An antibody Fv and a sulfurtransferase TusA family protein from Actinomycetota

Target, a sulfurtransferase TusA family protein: MCARSQRGDDAVPESQPAADQVLDCTGLQCPLPVIKTAQAIKTLSTGQVLELLATDPGVDPDMRAWTGRTGNDLVDIRKDGDVFHVLIRRVK
Starting binder, an antibody Fv numbered sequentially along each chain: VH: EVKLQESGGGLVQPGGSMKLSCVASGFTDDFVLLSWVRQSPEKGLEWVAEIAIGDPDSATHYAESVKGKFIISRDDSKSRLYLQMNSLRAEDTGIYYCVLLIFEEEIEEYWGQGTSVTVSS VL: DIQLTQSPAFMAASPGEKVTITCSVSSSSSLNFVHWYQQKSETSPKPWIYGTSNLASGVPVRFSGSGSGTSYSLTISSMEAEDAATYYCQQDKPDTVTFGGGTKLEIK

Folding the sequences together gives this model.
């Protein structure tokens, strides 16, 4: 058991693709997180992933609408405590 | 064609108030960011405030140095952006620019010509 | 607050010289990218380079941008008289937007 903690690099990655950038919009009210995402995504290369952090629950429907409208890939939305973690892949 | 023009600047005494206006036209209201940025010889360029326009809501955000003093807003016709500036001090002196970021097919950024604000006794 | 330091504050270059202007942030604040603006006398700033290395529309190819983490630069491969201006870097993390103090570039 102790040897497992010392060999953490043997652990299988469990989850989502690693983000290439993290955008912290916690505390910002909608639609600011969506607008800031639109600014940031233009600085990524096609295929790169942005992780958006937000606390306003309106971010969930806003991001679904925005990614559907723009054609960028909504990889995941999950909530950890009060914080939404949104993964978006730049497609265009 | 996008057009931005600021007005309302001038001379004001310390402690006074002033309201800046920006006529902003030639774009749709879908996912735009309107801002005020100021410039002075002492402090250079400083972001002041922004209003994010979405459907149906908008949201505002302020630089810490002006929070509680300045109020960014738009009129009901959505053709004008305002900056209400209260409790003015000498450090608020500068040229105030209206800035528009449009998130259509391409990201586009436009700056007005600026309006001059002088806070002096 | 994130403070951006530009260096040099002033410089002059002859036509044809290579020019490099730097923008740095304290080691406690790593950035993903910066933007650059060009401002000429009596005009408003113009977007020049975005996302560290992408030239804005109409910007001559003699301009380039590079950098990562805490250090970024704008380079002019061969100075022309029309490049005389003040250049500003900017970071725009969502809860704070800050600009560098500017680099005034003159032609010799």
């Amino acid at each position: 058991m102790c040897a497992r903690s010392q060999r953490g690099d043997d652990a299988v990655p469990e989850s989502q693709p690693a983000a290439d950038q993290v955008l912290d919009c916690t505390g910002l009210q909608c639609p600011l997180p969506v607008i800031k995402t639109a600014q940031a995504i233009k600085t990524l290369s096609t295929g790169q992933v942005l992780e958006l952090l937000a606390t306003d629950p309106g971010v969930d429907p806003d991001m679904r609408a925005w990614t559907g409208r723009t054609g960028n890939d909504l990889v995941d939305i999950r909530k950890d405590g009060d914080v939404f973690h949104v993964l978006i892949r730049r497609v265009k | 064609e996008v057009k931005l023009q600021e007005s309302g600047g001038g001379l004001v005494q310390p402690g006074g108030s002033m309201k800046l206006s920006c006529v902003a036209s030639g774009f749709t209201d879908d996912f735009v960011l309107l801002s005020w940025v100021r410039q002075s010889p002492e402090k250079g360029l400083e972001w002041v405030a922004e209003i994010a326009i979405g459907d149906p809501d908008s949201a505002t955000h302020y630089a810490e140095s002006v929070k509680g003093k300045f109020i960014i807003s738009r009129d009901d016709s959505k053709s004008r952006l305002y900056l209400q500036m209260n409790s003015l001090r000498a450090e608020d002196t500068g040229i105030y620019y209206c800035v528009l970021l449009i998130f259509e097919e391409e990201i586009e950024e436009y700056w007005g010509q600026g309006t001059s604000v002088t806070v002096s006794s | 607050d994130i403070q951006l330091t530009q260096s040099p504050a002033f410089m002059a270059a002859s036509p044809g010289e290579k020019v490099t202007i730097t923008c740095s942030v304290s080691s406690s604040s790593s950035l993903n990218f910066v933007h650059w603006y060009q401002q000429k006398s009596e005009t408003s700033p113009k977007p020049w380079i975005y996302g560290t290395s992408n030239l804005a529309s109409g910007v001559p190819v003699r301009f380039s941008g590079s950098g990562s983490g805490t250090s970024y630069s704008l380079t002019i491969s061969s100075m022309e008289a029309e490049d005389a201006a003040t250049y500003y870097c900017q970071q725009d993390k969502p809860d704070t937007v800050t600009f560098g103090g500017g680099t005034k570039l003159e032609i010799k």

Every structure described here was computed, and every reported effect on binding rests on a calculated judgment of the interface, not on an experiment.

1. The first step combined the heavy-chain substitutions Phe31Leu and Ala59Asp, which were expected to leave binding as is; the running best stayed unchanged. In CDR-H1, Phe31 had packed against target Val34, Ile35 and Arg69, whereas Leu31 kept only Val34. In CDR-H2, Ala59 had lain against target Gln29 and Leu32, and Asp59 made only loose contact with Gln29, Cys30 and Pro31. The heavy-chain Glu50 salt bridge with target Lys36 also disappeared. New contacts, such as heavy-chain Asp57 against target Cys30, may have offset these losses.

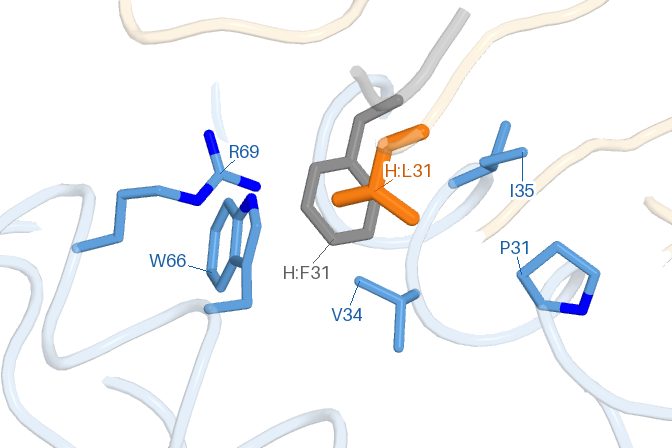
Heavy-chain Phe31Leu, with the old side chain in gray, the new one in orange, and target residues Pro31, Val34, Ile35, Trp66 and Arg69 in blue. Throughout, dashed lines are the polar contacts of just the one model drawn; the discussion ignores those that don't recur across predictions.

2. The second step joined heavy-chain Glu50Gln and Ile107Leu with light-chain Asp92Glu. This variant was predicted to lose a great deal of affinity for the target, and it was set aside. Glu50, in CDR-H2, had packed on target Leu32 and paired with Lys36; Ile107, in CDR-H3, had packed on Gln39 and Lys42; Asp92, in CDR-L3, had only grazed Gln39. No reliable arrangement of the new complex emerged, so its contacts cannot be compared. Gln50 lacks the charge needed to pair with Lys36, which may have contributed.

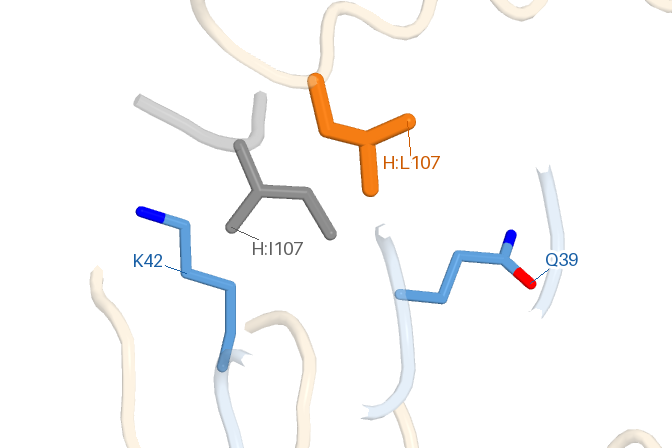
Heavy-chain Ile107Leu, shown with target residues Gln39 and Lys42.

3. Next came heavy-chain Asp57Ser and Glu104Asp. The variant bound the target better, probably, and became the running best. In CDR-H2, Asp57 had brushed target Pro31, while Ser57 sat lightly near Cys30, Pro31 and Asp62. In CDR-H3, Glu104 had touched Arg69 only slightly, and Asp104 made no lasting contact. Removing a negative charge close to target Asp62 may have eased repulsion, though the two substitutions were not separated.

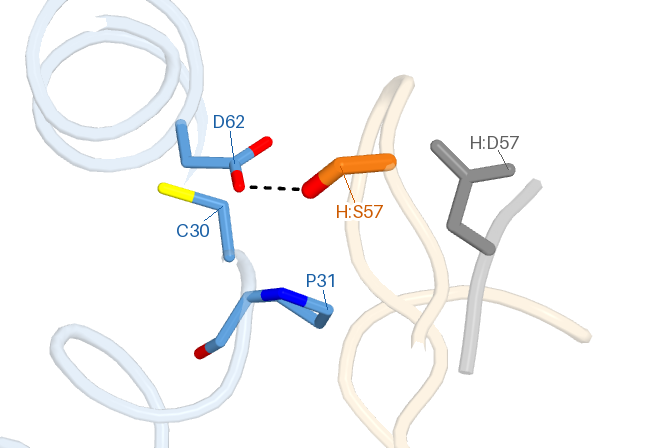
Heavy-chain Asp57Ser, shown with target residues Cys30, Pro31 and Asp62.

4. The fourth step brought together heavy-chain Ser58Thr and light-chain Leu31Phe and Pro94Gly. In the model it behaved as an improved binder, and all three substitutions were carried forward. Thr58, in CDR-H2, stayed at the edge of target Cys30 and Pro31, as Ser58 had. In CDR-L1, Leu31 had made no steady contact, but Phe31 packed on Gln21, Leu23 and Ala40. In CDR-L3, Pro94 gave up its packing on Leu23, Asp24, Cys25 and Lys36, while Gly94 formed a backbone hydrogen bond to Lys36. Heavy-chain Glu106 also gained a salt bridge with target Lys42. The larger aromatic surface of light-chain Phe31 may have helped.

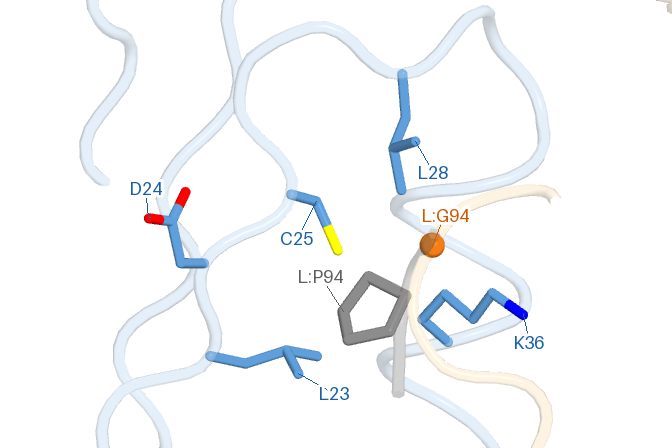
Light-chain Pro94Gly, shown with target residues Leu23, Asp24, Cys25, Leu28 and Lys36.

5. Heavy-chain Leu33Phe and Thr58Ser were then set against the running best, and the pair was predicted to be far worse; neither was kept. Leu33, in CDR-H1, had packed on target Ile35; Phe33 reached Pro31 and Leu32 as well. Ser58 lost the light contact Thr58 had made with Cys30 and Pro31. Elsewhere, the heavy-chain Glu106 salt bridge with target Lys42 was lost. The bulkier Phe33 may have disturbed its surroundings, so that its added packing did not pay.

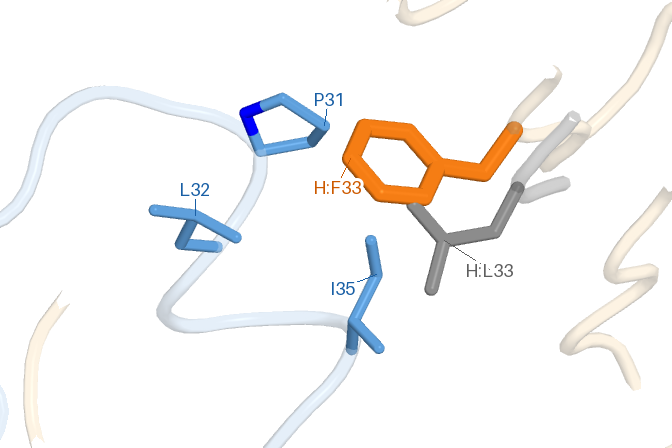
Heavy-chain Leu33Phe, shown with target residues Pro31, Leu32 and Ile35.

6. The sixth substitution set was heavy-chain Asp55Glu with light-chain Gly51Arg; its predicted standing matched the running best, which was retained. In CDR-H2, Glu55 preserved what Asp55 had provided: a backbone hydrogen bond to target Asp62 and packing on Ala65. In CDR-L2, Gly51 had only brushed Thr43, while Arg51 packed on Gln39 and Thr43. Against that gain, light-chain Tyr50 lost its packing on target Lys42, and light-chain Asn54 lost its side-chain hydrogen bond to that residue's backbone. These changes may have cancelled out.

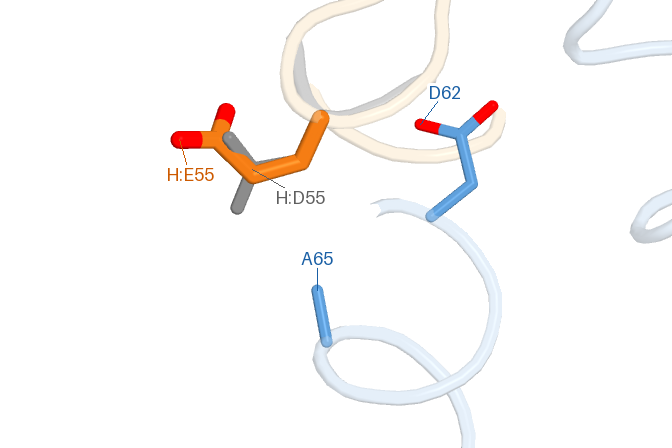
Heavy-chain Asp55Glu, shown with target residues Asp62 and Ala65.

7. Three CDR-H2 substitutions in the heavy chain, Glu50Gln, Ala52Asp and Ala59Asp, were expected to weaken binding severely, and were dropped. By this point Glu50 only grazed target Leu32, and Gln50 did the same. Asp52 still packed on Pro31, as Ala52 had. Ala59 had lightly touched Gln29, Cys30 and Pro31; Asp59 kept only the touch on Cys30. These small differences do not account for so large a predicted loss, though placing a charged Asp52 against nonpolar Pro31 may have been unfavorable.

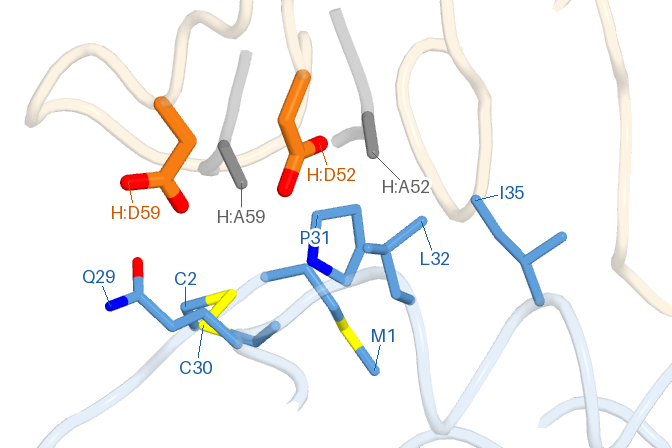
Heavy-chain Ala52Asp and Ala59Asp, shown with target residues Met1, Cys2, Gln29, Cys30, Pro31, Leu32 and Ile35.

8. The eighth step paired heavy-chain Asp55Phe with light-chain Gly51Gln and Gly94Gln. The variant was predicted to lose affinity for the target, so the running best stood. Asp55 had supplied a backbone hydrogen bond to target Asp62 and packed on Ala65; Phe55 packed instead on Pro31, Val34 and Ile35. Gln51 exchanged a faint touch on Thr43 for one on Gln39. Gln94 lost the backbone hydrogen bond that Gly94 had made to Lys36. The added nonpolar packing may not have repaid the lost hydrogen bonds.

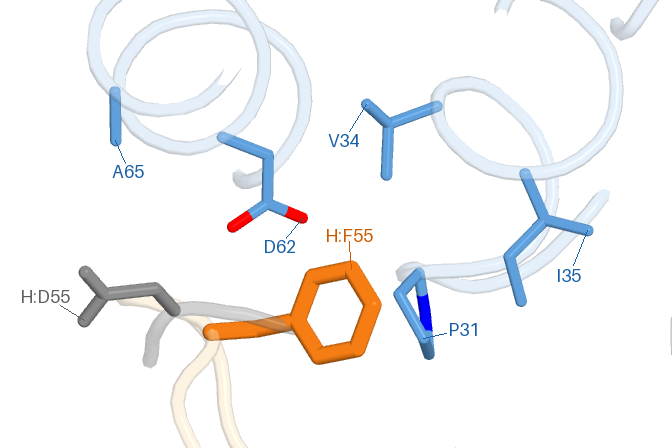
Heavy-chain Asp55Phe, shown with target residues Pro31, Val34, Ile35, Asp62 and Ala65.

9. Heavy-chain Asp29Ser, Asp30Leu and Pro56Leu were combined with light-chain Gly94Ser. This variant bound the target better, probably, and replaced the running best. Position 29, in CDR-H1, made no steady contact before or after. Asp30 had formed a salt bridge with target Arg69; Leu30 packed on that residue instead. In CDR-H2, Pro56 had merely touched Asp62, whereas Leu56 packed on Pro61. Ser94 kept the backbone hydrogen bond to Lys36, and heavy-chain Ser57 gained a side-chain hydrogen bond to the backbone of target Cys30. Nonpolar contact between Leu56 and Pro61 may have contributed.

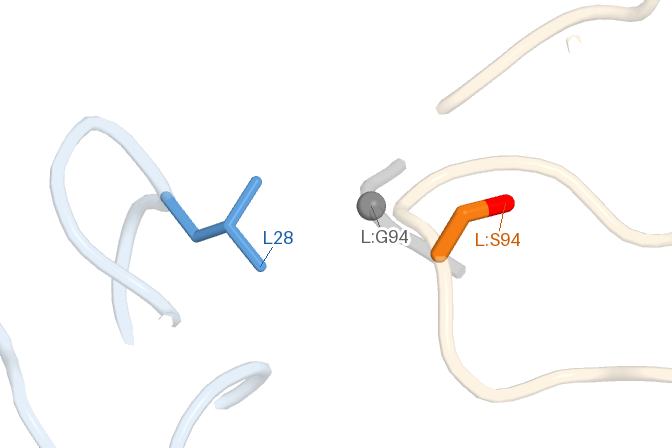
Light-chain Gly94Ser, shown with target residue Leu28.

10. Two CDR-H3 substitutions followed, heavy-chain Leu101Ser and Ile107Leu. In the model they behaved as a badly compromised binder, and were not carried forward. Leu101 had skimmed target Gln39, and Ser101 made no steady contact. Ile107 had packed on Lys42; Leu107 kept that and added Ala38 and Gln39. Heavy-chain Leu56 lost its packing on target Pro61. The contacts at the two changed positions do not explain so large a drop.

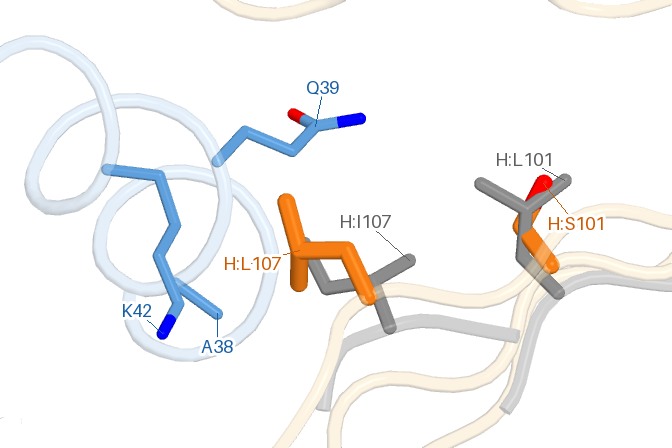
Heavy-chain Ile107Leu and Leu101Ser, shown with target residues Ala38, Gln39 and Lys42.

11. The combination of heavy-chain Ile107Pro with light-chain Phe33Gln and Ser94Gly was predicted to be worse than the running best, which remained in place. Pro107 still packed on target Lys42, and Gly94 preserved the backbone hydrogen bond to Lys36. The clearest local change was in CDR-L1, where Phe33 had packed on Gln39, Ala40 and Thr43 but Gln33 only skimmed them. Loss of that aromatic packing may have mattered.

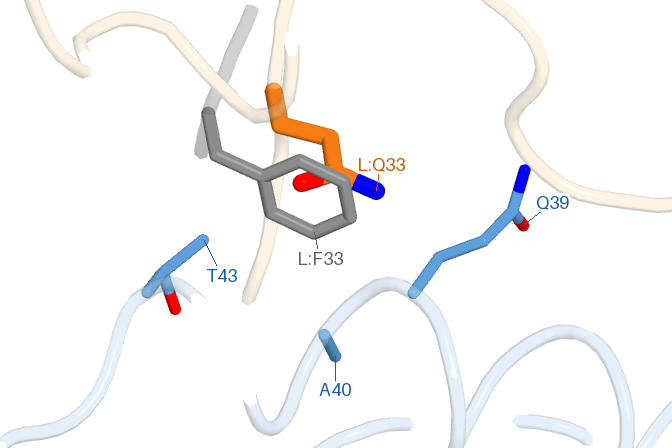
Light-chain Phe33Gln, shown with target residues Gln39, Ala40 and Thr43.

12. The twelfth substitution set, heavy-chain Val32Tyr and Leu101Gly, matched the running best by prediction and did not replace it. In CDR-H1, Tyr32 made the same slight contact with target Ile35 as Val32. Gly101 gave up the faint touch on Gln39. Neither original side chain had been firmly engaged, which may be why the change cost so little.

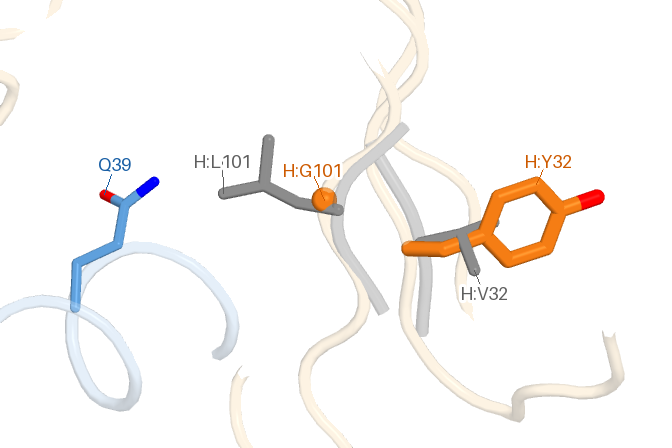
Heavy-chain Val32Tyr and Leu101Gly, shown with target residue Gln39.

13. Heavy-chain Ala52Val and light-chain Phe31Asn, Gly51Asn and Lys93Asp were together expected to weaken binding, and were set aside. Val52 kept Pro31 but lost Leu32. Light-chain Phe31 had packed on target Gln21, Ala40, Leu44 and Leu50; Asn31 only brushed Asp24. Asn51 made just a passing contact with Gln39, and Asp93 lost the packing of Lys93 on Leu23. Small, polar Asn31 probably could not replace the broad nonpolar surface of Phe31.

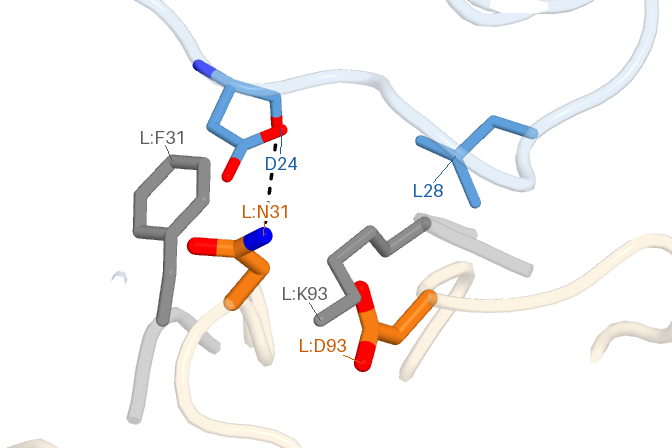
Light-chain Phe31Asn and Lys93Asp, with the old binder laid onto the new pose, shown with target residues Asp24 and Leu28.

14. The next step tested heavy-chain Ile53Glu, Leu101Gly and Glu109Thr. The variant was predicted to keep the affinity of the running best, which was retained. Glu53, in CDR-H2, touched target Pro31 as lightly as Ile53 had. Gly101 again lost only a weak contact with Gln39, and position 109 made no steady contact in either form. All three sites seem to lie at the margin of the interface.

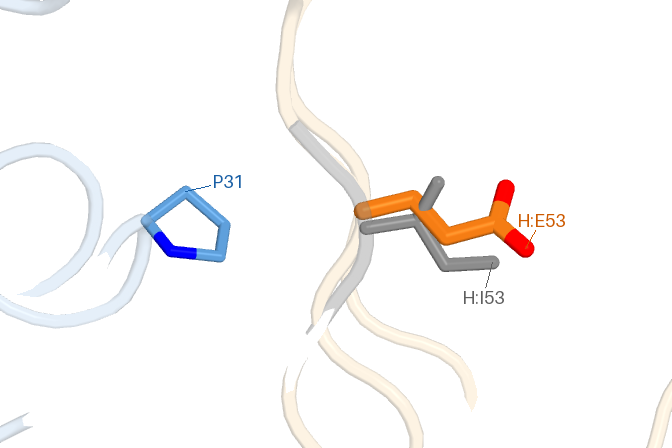
Heavy-chain Ile53Glu, shown with target residue Pro31.

15. Heavy-chain Asp104Trp and Glu105Met were joined by light-chain Phe31His and Phe33Leu. The variant bound the target far worse, probably, and was rejected. Asp104 had by now formed a salt bridge with target Arg69; Trp104 packed on Arg69 instead. Met105 made a backbone hydrogen bond to Lys42. His31 moved to Leu23 and Asp24, and Leu33 kept only Gln39. The whole binder shifted on the target, so no single substitution can be blamed, but losing two aromatic light-chain contacts may have loosened its placement.

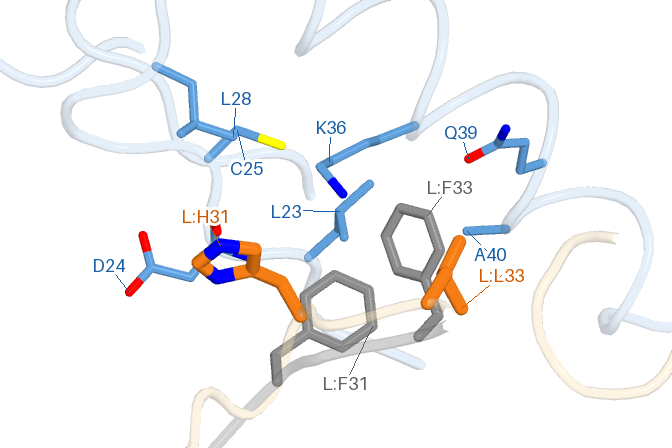
Light-chain Phe31His and Phe33Leu, with the old binder laid onto the new pose, shown with target residues Leu23, Asp24, Cys25, Leu28, Lys36, Gln39 and Ala40.

16. The sixteenth step comprised heavy-chain Leu30Ile, Asp104Glu and Glu106Asp with light-chain Phe33Glu. In the model it behaved as a severely compromised binder, and the running best stood. Ile30 still packed on target Arg69, and Asp106 kept the salt bridge with Lys42. Glu104, however, only grazed Arg69 and its neighbors, without the salt bridge of Asp104. Glu33 exchanged the packing of Phe33 for a salt bridge with Lys36, and the binder again shifted. The new charge pair may not have compensated for the lost aromatic packing.

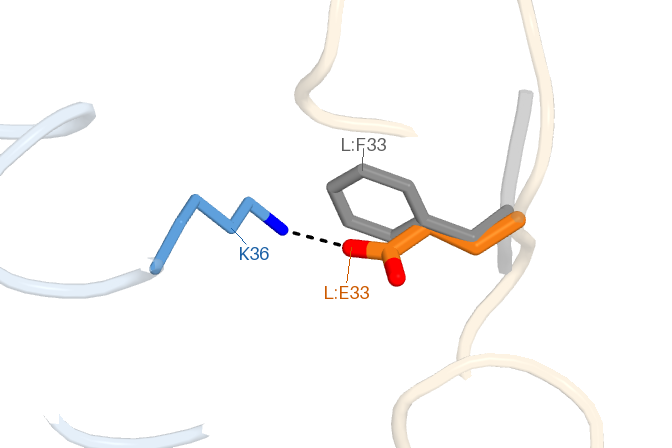
Light-chain Phe33Glu, with the old binder laid onto the new pose, shown with target residue Lys36.

17. Heavy-chain Phe31Tyr and Asp104Tyr were combined with light-chain Tyr50Asn and Asp92Tyr; against the running best, the set was predicted to be far worse, and it was discarded. Heavy-chain Tyr31 kept target Val34 and Trp66 and gained Ile35, but lost Pro31, Asp62 and Ala65. Tyr104 lost the salt bridge with Arg69, and Asn50 the packing on Lys42. Tyr92 still packed on Gln39 but lost the hydrogen bonds of Asp92 to Lys36 and Gln39. Losing several polar contacts at once may explain the drop.

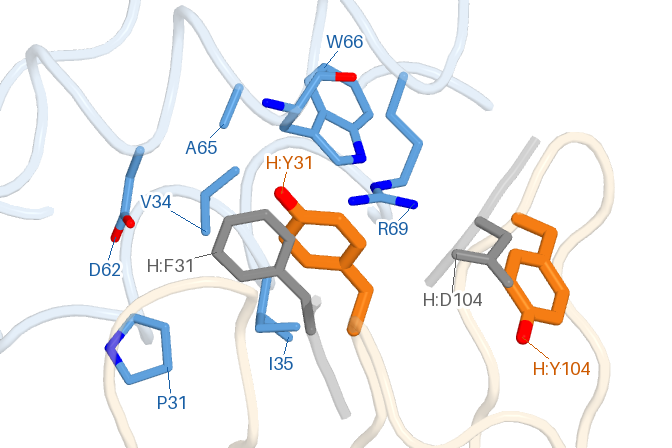
Heavy-chain Phe31Tyr and Asp104Tyr, shown with target residues Pro31, Val34, Ile35, Asp62, Ala65, Trp66 and Arg69.

The overall best was therefore the variant from step 9, predicted to bind far better than the starting design.

Final binder: VH: EVKLQESGGGLVQPGGSMKLSCVASGFTSLFVLLSWVRQSPEKGLEWVAEIAIGDLSTATHYAESVKGKFIISRDDSKSRLYLQMNSLRAEDTGIYYCVLLIFDEEIEEYWGQGTSVTVSS VL: DIQLTQSPAFMAASPGEKVTITCSVSSSSSFNFVHWYQQKSETSPKPWIYGTSNLASGVPVRFSGSGSGTSYSLTISSMEAEDAATYYCQQDKSDTVTFGGGTKLEIK

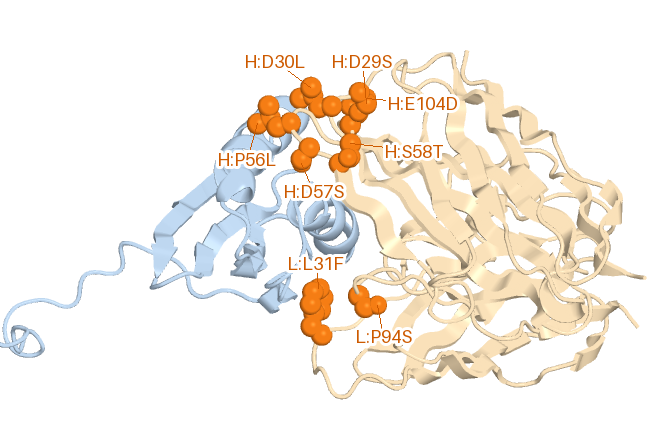
The whole final complex, with the target in pale blue, the binder in pale orange, and the side chains that differ from the start as orange spheres.

The predictions favor a binder that matches the two characters of this target: a nonpolar surface around Pro31, Leu32, Val34, Ile35 and Ala40, and the basic residues Lys36, Lys42 and Arg69. Light-chain positions 31 and 33 appear to want Phe, since every set that replaced either one after step 4 fell behind. Heavy-chain Phe31 also makes broad contact, although Leu was tolerated there early on. Heavy-chain position 104 favors Asp, facing Arg69, and position 106 an acidic residue, facing Lys42. Light-chain position 94 suits Gly or Ser, which keep the backbone hydrogen bond to Lys36; Gln lost it.

In CDR-H2, the predictions favor a small, uncharged residue at 52, Ser at 57 and an acidic residue at 55. Sets that altered heavy-chain Glu50 or Ile107 all did worse, but always with other substitutions present, so those two preferences remain tentative. Heavy-chain positions 53 and 101 look more forgiving. The main things to avoid are polar or charged replacements for the light-chain aromatics, loss of the acidic partners of Arg69 and Lys42, and added bulk at heavy-chain position 33, where more contact did not bring a better prediction.